The surface that the binder covers is largely helical. It belongs to a phage tail assembly chaperone from Providencia, and it mixes hydrophobic side chains with charged and polar ones. The binder is a nanobody whose three binding loops, CDR1, CDR2 and CDR3, all reach this surface. Every structure and outcome described here is a computed prediction, with no laboratory measurement behind it.

Target sequence: MAKVKKSNLRDLALSASQSFRTKKVIVPEWGDLEVTVREPSIQARIQCSEFMREKEGEELTSTQKALRNIEGDAVIFINILLDEDGSHVFTEEDLPALLETYGPVHARLLSEAFALTISVLDAEKK

Starting nanobody: QVQLQESGGGLVQAGGSLRLSCAASGNISIIYMLGWYRQAPGKEREFVAAIFAMGITKYADSVKGRFTISRDNAKNTVYLQMNSLKPEDTAVYYCASLLLGYWGQGTQVTVSS

The predicted pose of the binder on its target:
């Protein structure tokens, strides 16, 4: 009883499925495929921020800033897109292929993932 | 050091308009996924609007159709255009990076009836 209770608490606290909210989304553009999006982890957000950070002495045009933003989006997208068993669909090795096709559908899914955090904050205020 | 600085608040009559700005210095990721929040006296802070990649936006129901969020990457600035203002819109408005959770200092908006 006590050992099982300690193990259960540790397992729950370390479980990604218990730590992150998820949402199922139908993607008509992908043949009505149902995917799961997850709120981004803190680690993924930090990775995105470091990837997008302007370095000392660096000056970027508006186009370069936009491209860097899309690259950061794709990094987070890898973190938030799950298959039906809760496993990530992509890895970082897929980033070049994702960047070639990254578009409005990916951006929509990413916004749904971030909205999971926004929705919780609104509920807490009510 | 990275800062978010709100501006554009003030006193306006009901039915009027204001445009808030949130300017970021430094890391462009600060404004990339930016949200506006507001806090009225005696109330909890509440979500107002957010902007994401490719112009995707989300709004609280209470402001849909009246407020518009937009971004100018060249200026590292996000805007909140507030039209048809109501006395219940009176609050301190804060911008925040949704990516890393940095907050601005806030700007007061007061809507008189």

Residues are numbered sequentially along each chain, without an antibody numbering scheme. All substitutions are in the binder, and each variant is built on and compared with the running best, initially the starting nanobody.

## Variant 1: I28F+F52V

In CDR1, I28 lies against target E54 and K65, while F52 in CDR2 rests on target S111 and F114. The binder with I28F+F52V is predicted to be a far weaker hit than the running best, and it is set aside. No reliable bound arrangement emerges. Valine may be too small to replace the ring at 52, but the two substitutions cannot be separated here.

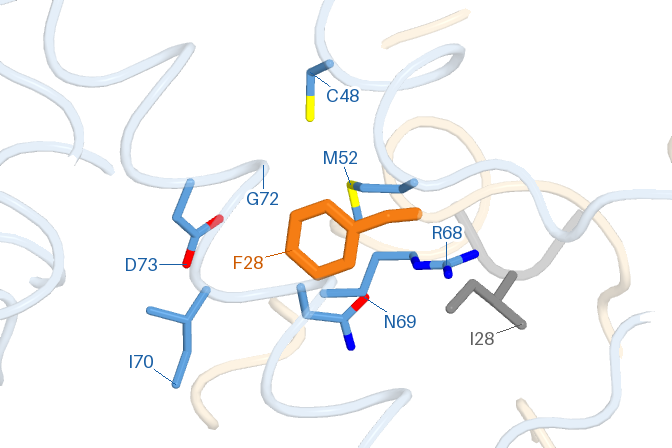
I28F, laid onto the earlier design's pose near target M52, R68, N69 and D73, with the old side chain gray, the new one orange and target residues blue. Each close-up shows one of several predicted models, with close polar atoms joined by dashes; the discussion ignores those that don't recur across predictions.

## Variant 2: Y32Q

Y32 in CDR1 touches target M52, N69 and D73, forming a hydrogen bond with D73. Against the target, Y32Q makes for a better binder in the prediction, and it becomes the running best. Glutamine keeps only the N69 contact. Binder M33 now reaches target I76, while the framework loses its contact with target K125. A slimmer polar side chain may let the loop settle more comfortably, even without the hydrogen bond.

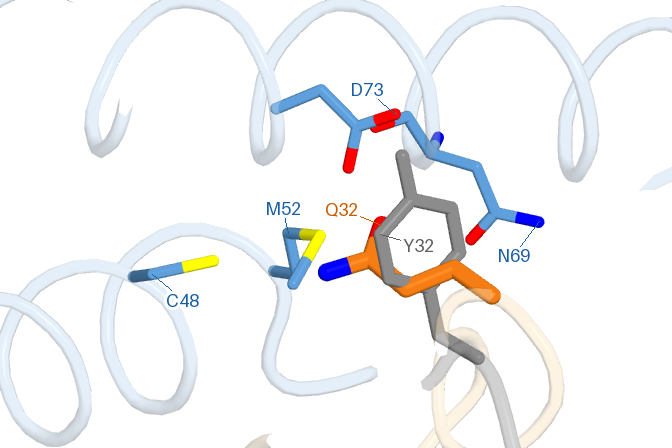
Y32Q beside target M52, N69 and D73.

## Variant 3: I31V+F52Y

I31 in CDR1 only grazes target N69, whereas F52 sits against target S111 and F114. For the I31V+F52Y variant, we would expect binding to be much weaker than the running best's. The model cannot place it with confidence. Since I31 contributes little contact, suspicion falls on the added hydroxyl at 52, which may have neither room nor a partner.

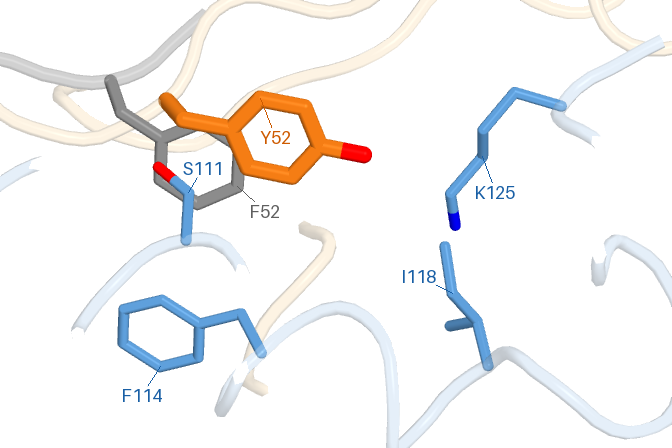
F52Y with target S111, F114 and I118.

## Variant 4: I56Y+L100E

I56 in CDR2 contacts target A107 and R108, and L100 in CDR3 contacts target S49. The predicted outcome of I56Y+L100E is a large loss of binding to the target. The complex has no dependable geometry. Tyrosine might crowd the helix, or glutamate might be repelled by target E50, and either could account for the result.

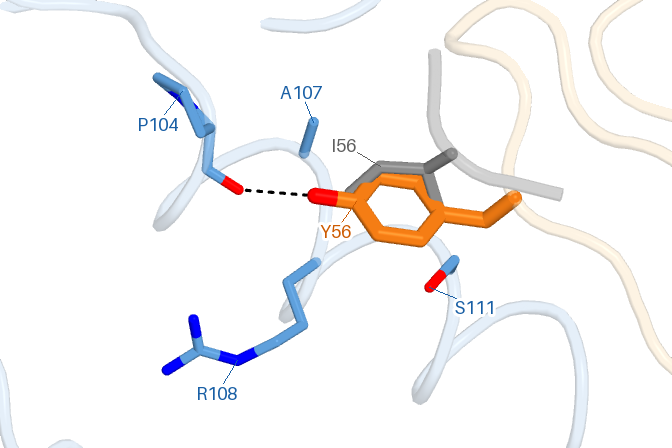
I56Y with target A107, R108 and S111.

## Variant 5: G26A+S29N

Within CDR1, G26 has no lasting contact with the target, and S29 brushes target M52 and N69. The binder with G26A+S29N is modelled as a comparable hit to the running best, which stays in place. N29 meets both target residues more fully, while A26 remains out of contact. The added contact brings no evident benefit.

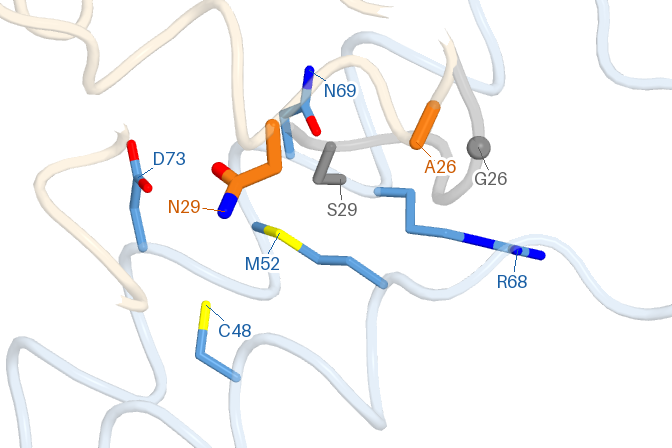
S29N and G26A, with target M52, R68 and N69.

## Variant 6: F52Y+I56V

Both positions face one target helix, F52 at S111 and F114, and I56 at A107 and R108. Against the target, F52Y+I56V is predicted to make a far worse binder. No trustworthy placement is found. F52Y has now fared badly with two different partners, which implicates the tyrosine, although trimming I56 may also cost something.

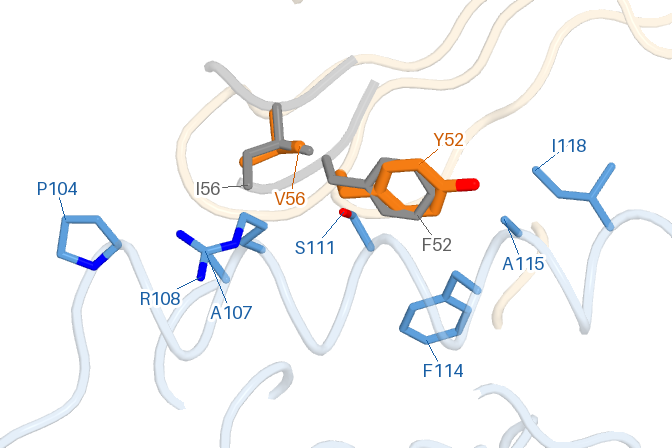
F52Y and I56V along target A107, R108, S111 and F114.

## Variant 7: I28F+L98F

In the running best, I28 touches target M52, E54 and R68, and L98 in CDR3 touches target F114 and I118. For I28F+L98F, we would expect binding on par with the running best's, and neither substitution is kept. F28 shifts to target S49 and R53, and F98 lies against target I118 and L121. Binder I30 and Y37 also gain contacts, without net benefit. That F28 is accommodated here points to F52V as the likelier problem in variant 1.

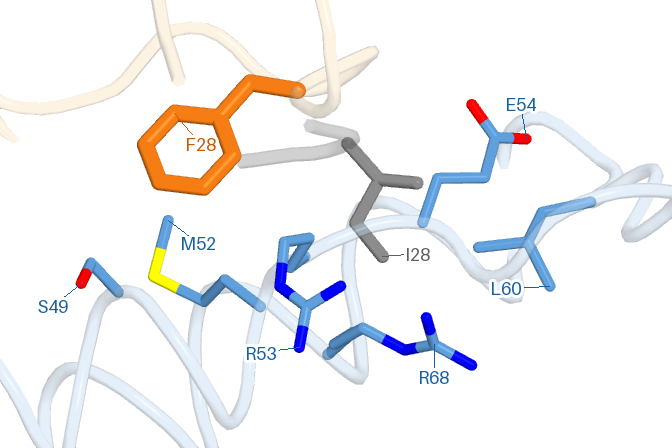
I28F among target S49, M52, R53 and E54.

## Variant 8: I28S+M54Q

I28 meets target M52, E54 and R68, while M54 in CDR2 spreads across target I70, Y102, G103, P104 and A107. The computed outcome of I28S+M54Q is a loss of binding. S28 has no persistent contact, and Q54 retains only A107. A polar amide probably suits this largely nonpolar patch less well than methionine does, though both positions give up contacts.

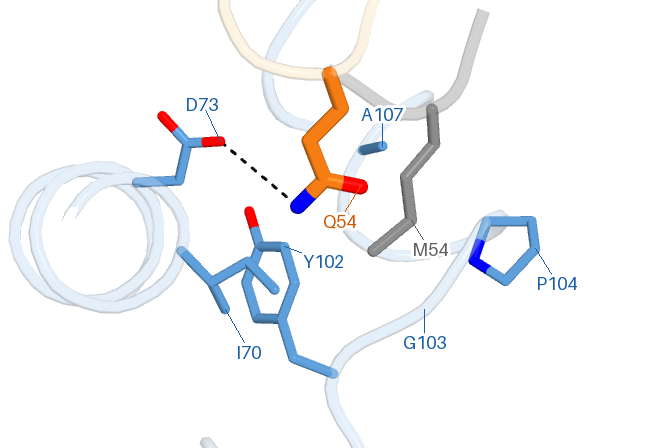
M54Q near target I70, Y102, P104 and A107.

## Variant 9: I28P

Here I28, with its contacts to target M52, E54 and R68, is replaced alone. The binder with I28P is a comparable hit in the prediction, so the running best stands. Proline touches only E54, but binder N27 and S29 gain hydrogen bonds to target S49, and framework W103 reaches target K125. A loop reshaped by proline may recover what the side chain loses.

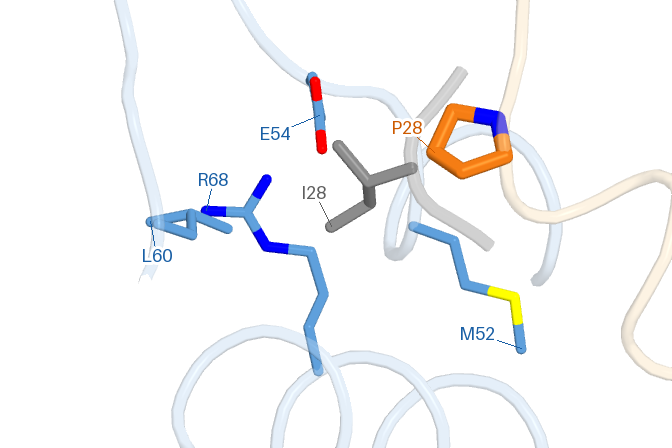
I28P near target M52, E54 and R68.

## Variant 10: L100R

L100 in CDR3 rests against target S49. Against the target, L100R makes for a worse binder in the model. Arginine keeps that contact, reaches target I46 and forms a salt bridge with target E50, so the contacts alone do not explain the loss. The cost of stripping water from a charged group may outweigh the salt bridge, which would also fit the result with L100E in variant 4.

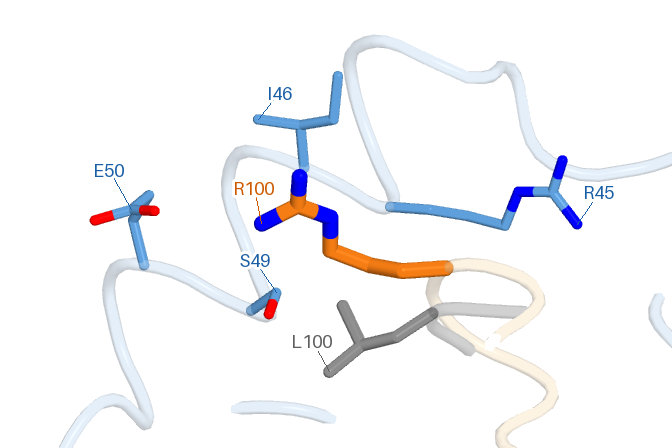
L100R with target I46, S49 and E50.

## Variant 11: F52T

The ring of F52 lies against target S111 and F114. For the F52T variant, we would expect binding to be far weaker than the running best's. Its position on the target is left unresolved. This single substitution shows that position 52 matters in its own right. Together with the valine and tyrosine variants, it suggests a site that needs a large ring with no polar tip.

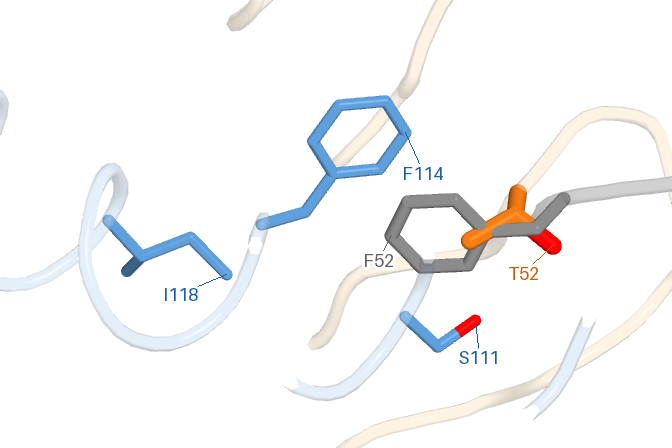
F52T facing target S111, F114 and I118.

## Variant 12: G26A

G26 sits at the start of CDR1, without a stable target contact. The predicted outcome of G26A is no real change in binding, and it is not adopted. Alanine also stays clear of the target, and binder M33 loses its contact with target I76 at no apparent cost. Position 26 seems to lie outside the working interface.

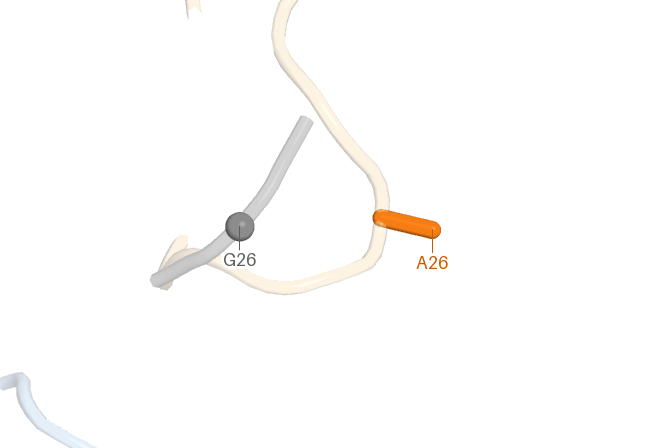
G26A, with the old binder laid onto the new pose and no target residue near enough to draw.

## Variant 13: I28S+Q32R

I28 contacts target M52, E54 and R68, and Q32 contacts target N69. The binder with I28S+Q32R is predicted to be a comparable hit to the running best, which is retained. S28 hydrogen-bonds to target E54, and R32 touches target M52 and N69 while forming a salt bridge with D73. These gains may be offset by lost contacts with target I76 and I118. The tolerance of S28 here makes M54Q the more probable liability in variant 8.

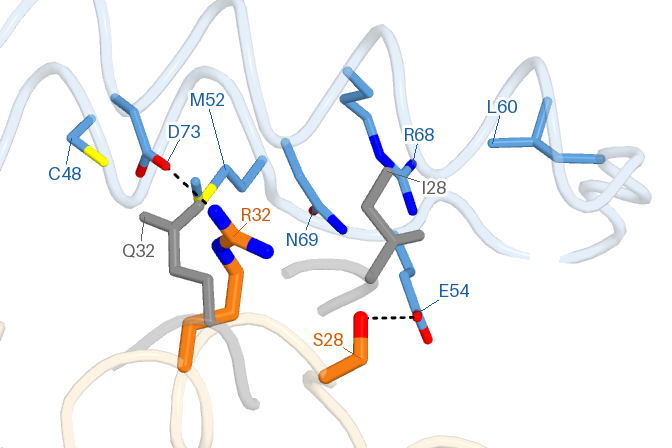
Q32R and I28S with target M52, E54, N69 and D73.

## Variant 14: I28P+A53S

I28 lies against target M52, E54 and R68, while A53 in CDR2 only skims target D73 and A107. Against the target, I28P+A53S makes for a better predicted binder, and both substitutions are carried forward. The new serine hydroxyl bonds to D73, and P28 touches E54, with binder N27 and S29 again hydrogen-bonding to target S49. Because I28P alone was neutral, the gain probably comes from S53, either by itself or together with the proline.

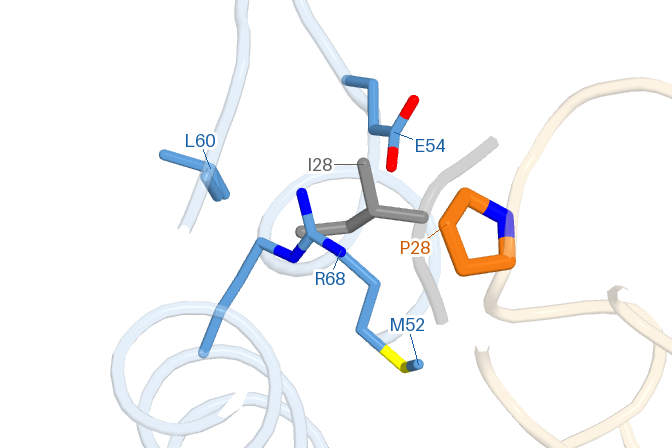
I28P with target M52, E54, L60 and R68.

## Variant 15: S29A+M33F

In CDR1, S29 touches target S49 and M52 and hydrogen-bonds to S49, while M33 sits among target I76, L110 and F114. For S29A+M33F, we would expect binding to be stronger, and this variant becomes the running best. Both new residues keep the same neighbours, although A29 cannot make the hydroxyl's bond. The backbone of binder L99 gains a hydrogen bond to target R45, while binder Q32 loses one to the target N69 backbone and binder M54 leaves target Y102 and P104. Phenylalanine plausibly fills the hydrophobic pocket better, but neither substitution is tested alone.

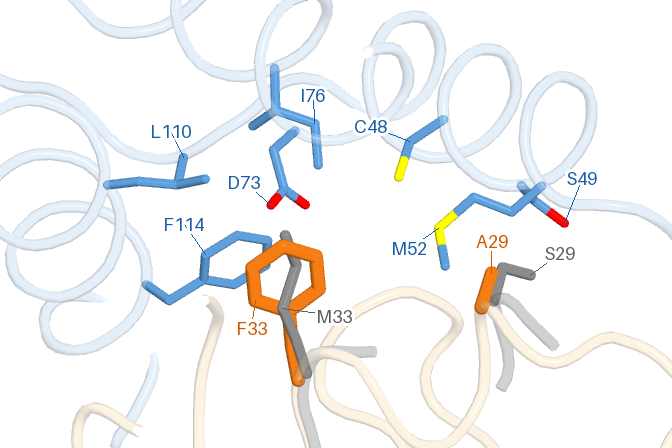
M33F and S29A with target S49, M52, I76, L110 and F114.

## Variant 16: I30L+G101D

Neither I30 in CDR1 nor G101 in CDR3 makes a consistent target contact. The modelled outcome of I30L+G101D is no real change in binding, and the pair is left out. Both new residues also stay off the target, which probably explains their small effect. Binder M54 regains target Y102, while the backbone of binder L98 loses a hydrogen bond to target R45.

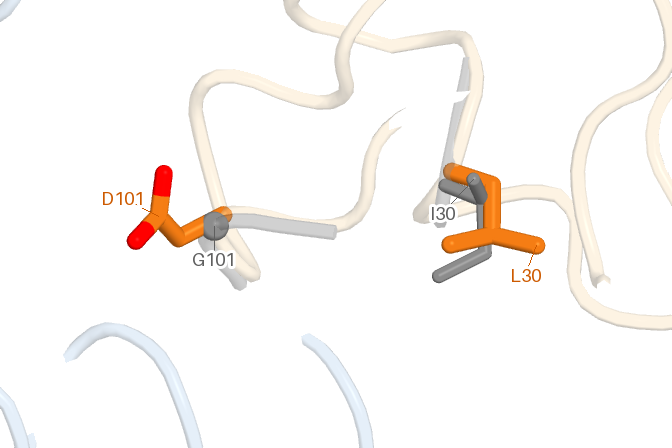
G101D and I30L, with no target residue close enough to be shown.

## Variant 17: F33W

F33 occupies the pocket formed by target I76, L110 and F114. The binder with F33W is predicted to be a weaker hit than the running best. Tryptophan keeps L110 and F114 but exchanges I76 for target C48 and D73. Binder P28 also loses target M52, and binder A29 loses target S49. The larger ring appears to overfill the pocket and displace CDR1.

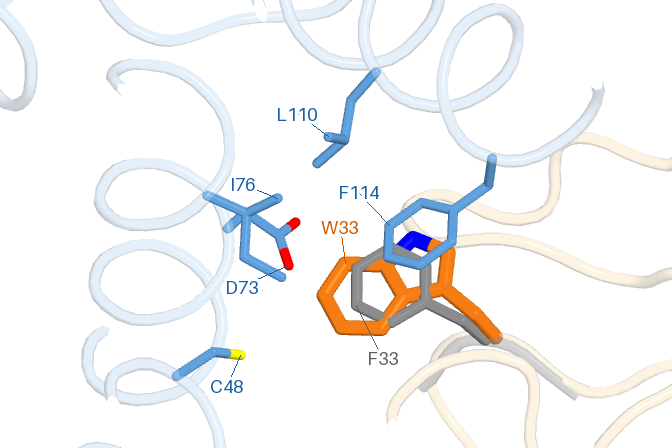
F33W among target C48, D73, I76, L110 and F114.

## Variant 18: P28D+L99P

P28 touches target M52 and E54. In CDR3, L99 lies against target R45, C48 and F114, and its backbone hydrogen-bonds to R45. Against the target, P28D+L99P makes for a much worse binder in the prediction. D28 forms a salt bridge with target K65, but P99 hardly reaches R45 and F114, the backbone bond disappears, and several CDR1 contacts are lost. Proline probably distorts CDR3 while removing leucine's hydrophobic bulk, although the aspartate may share the blame.

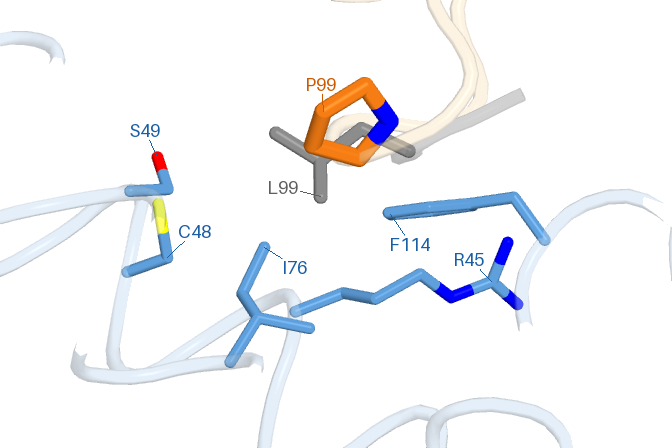
L99P near target R45, C48 and F114.

## Variant 19: F52Y+K58L

F52 contacts target S111 and F114, while K58 in CDR2 touches target A115 and forms a salt bridge with target E112. For F52Y+K58L, we would expect binding to be far weaker than the running best's. No convincing bound structure results. Leucine cannot form the salt bridge, but every variant carrying F52Y has fared this way, so the value of K58 remains uncertain.

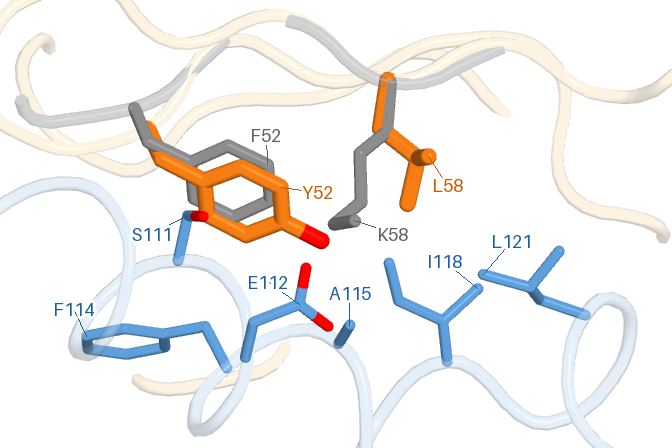
F52Y and K58L, laid onto the earlier design's pose, with target S111, E112, F114 and A115.

## What the target asks of a binder

The overall best is variant 15, which carries I28P+S29A+Y32Q+M33F+A53S relative to the start. It is predicted to bind far better than the starting nanobody, with moderate confidence in the modelled interface.

Its sequence: QVQLQESGGGLVQAGGSLRLSCAASGNPAIIQFLGWYRQAPGKEREFVAAIFSMGITKYADSVKGRFTISRDNAKNTVYLQMNSLKPEDTAVYYCASLLLGYWGQGTQVTVSS

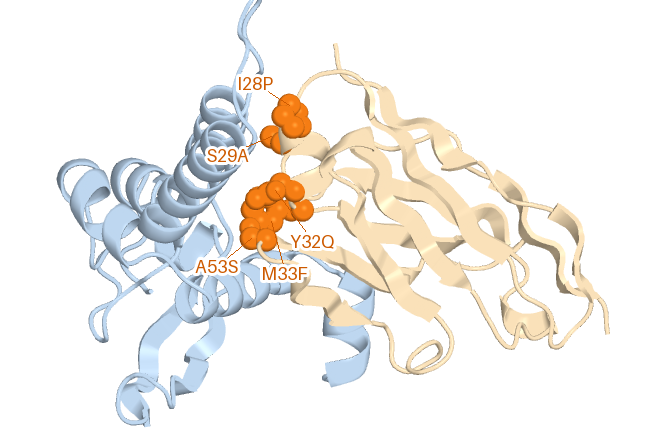
The whole final complex, with the target pale blue, the binder pale orange and the side chains that differ from the start as orange spheres.

The predictions favor a closely fitted hydrophobic centre around target F114. Binder position 52 is the most sensitive, and phenylalanine is the only residue tried there that sustains a well-defined complex. Position 33 suits phenylalanine against target I76, L110 and F114, while leucine at 99 covers target C48 and F114 and offers its backbone to target R45. Nonpolar side chains also appear preferable at 54, near target A107, and at 100, over target S49.

Beside this centre, the predictions favor modest, uncharged polar groups. In the final model, binder Q32 and S53 both hydrogen-bond to target D73, and binder N27 bonds to target S49. Binder I56 and K58 are reasonable to retain, though neither is tested alone. Positions 26, 30 and 101 seem permissive, and 28 accepts several kinds of side chain.

The changes to avoid, on these predictions, are smaller or hydroxyl-bearing residues at 52, tryptophan at 33, arginine at 100 and, less certainly, proline at 99 and glutamine at 54. No variant that adds a salt bridge improves predicted binding, so fit appears to count for more on this surface than extra charge pairs.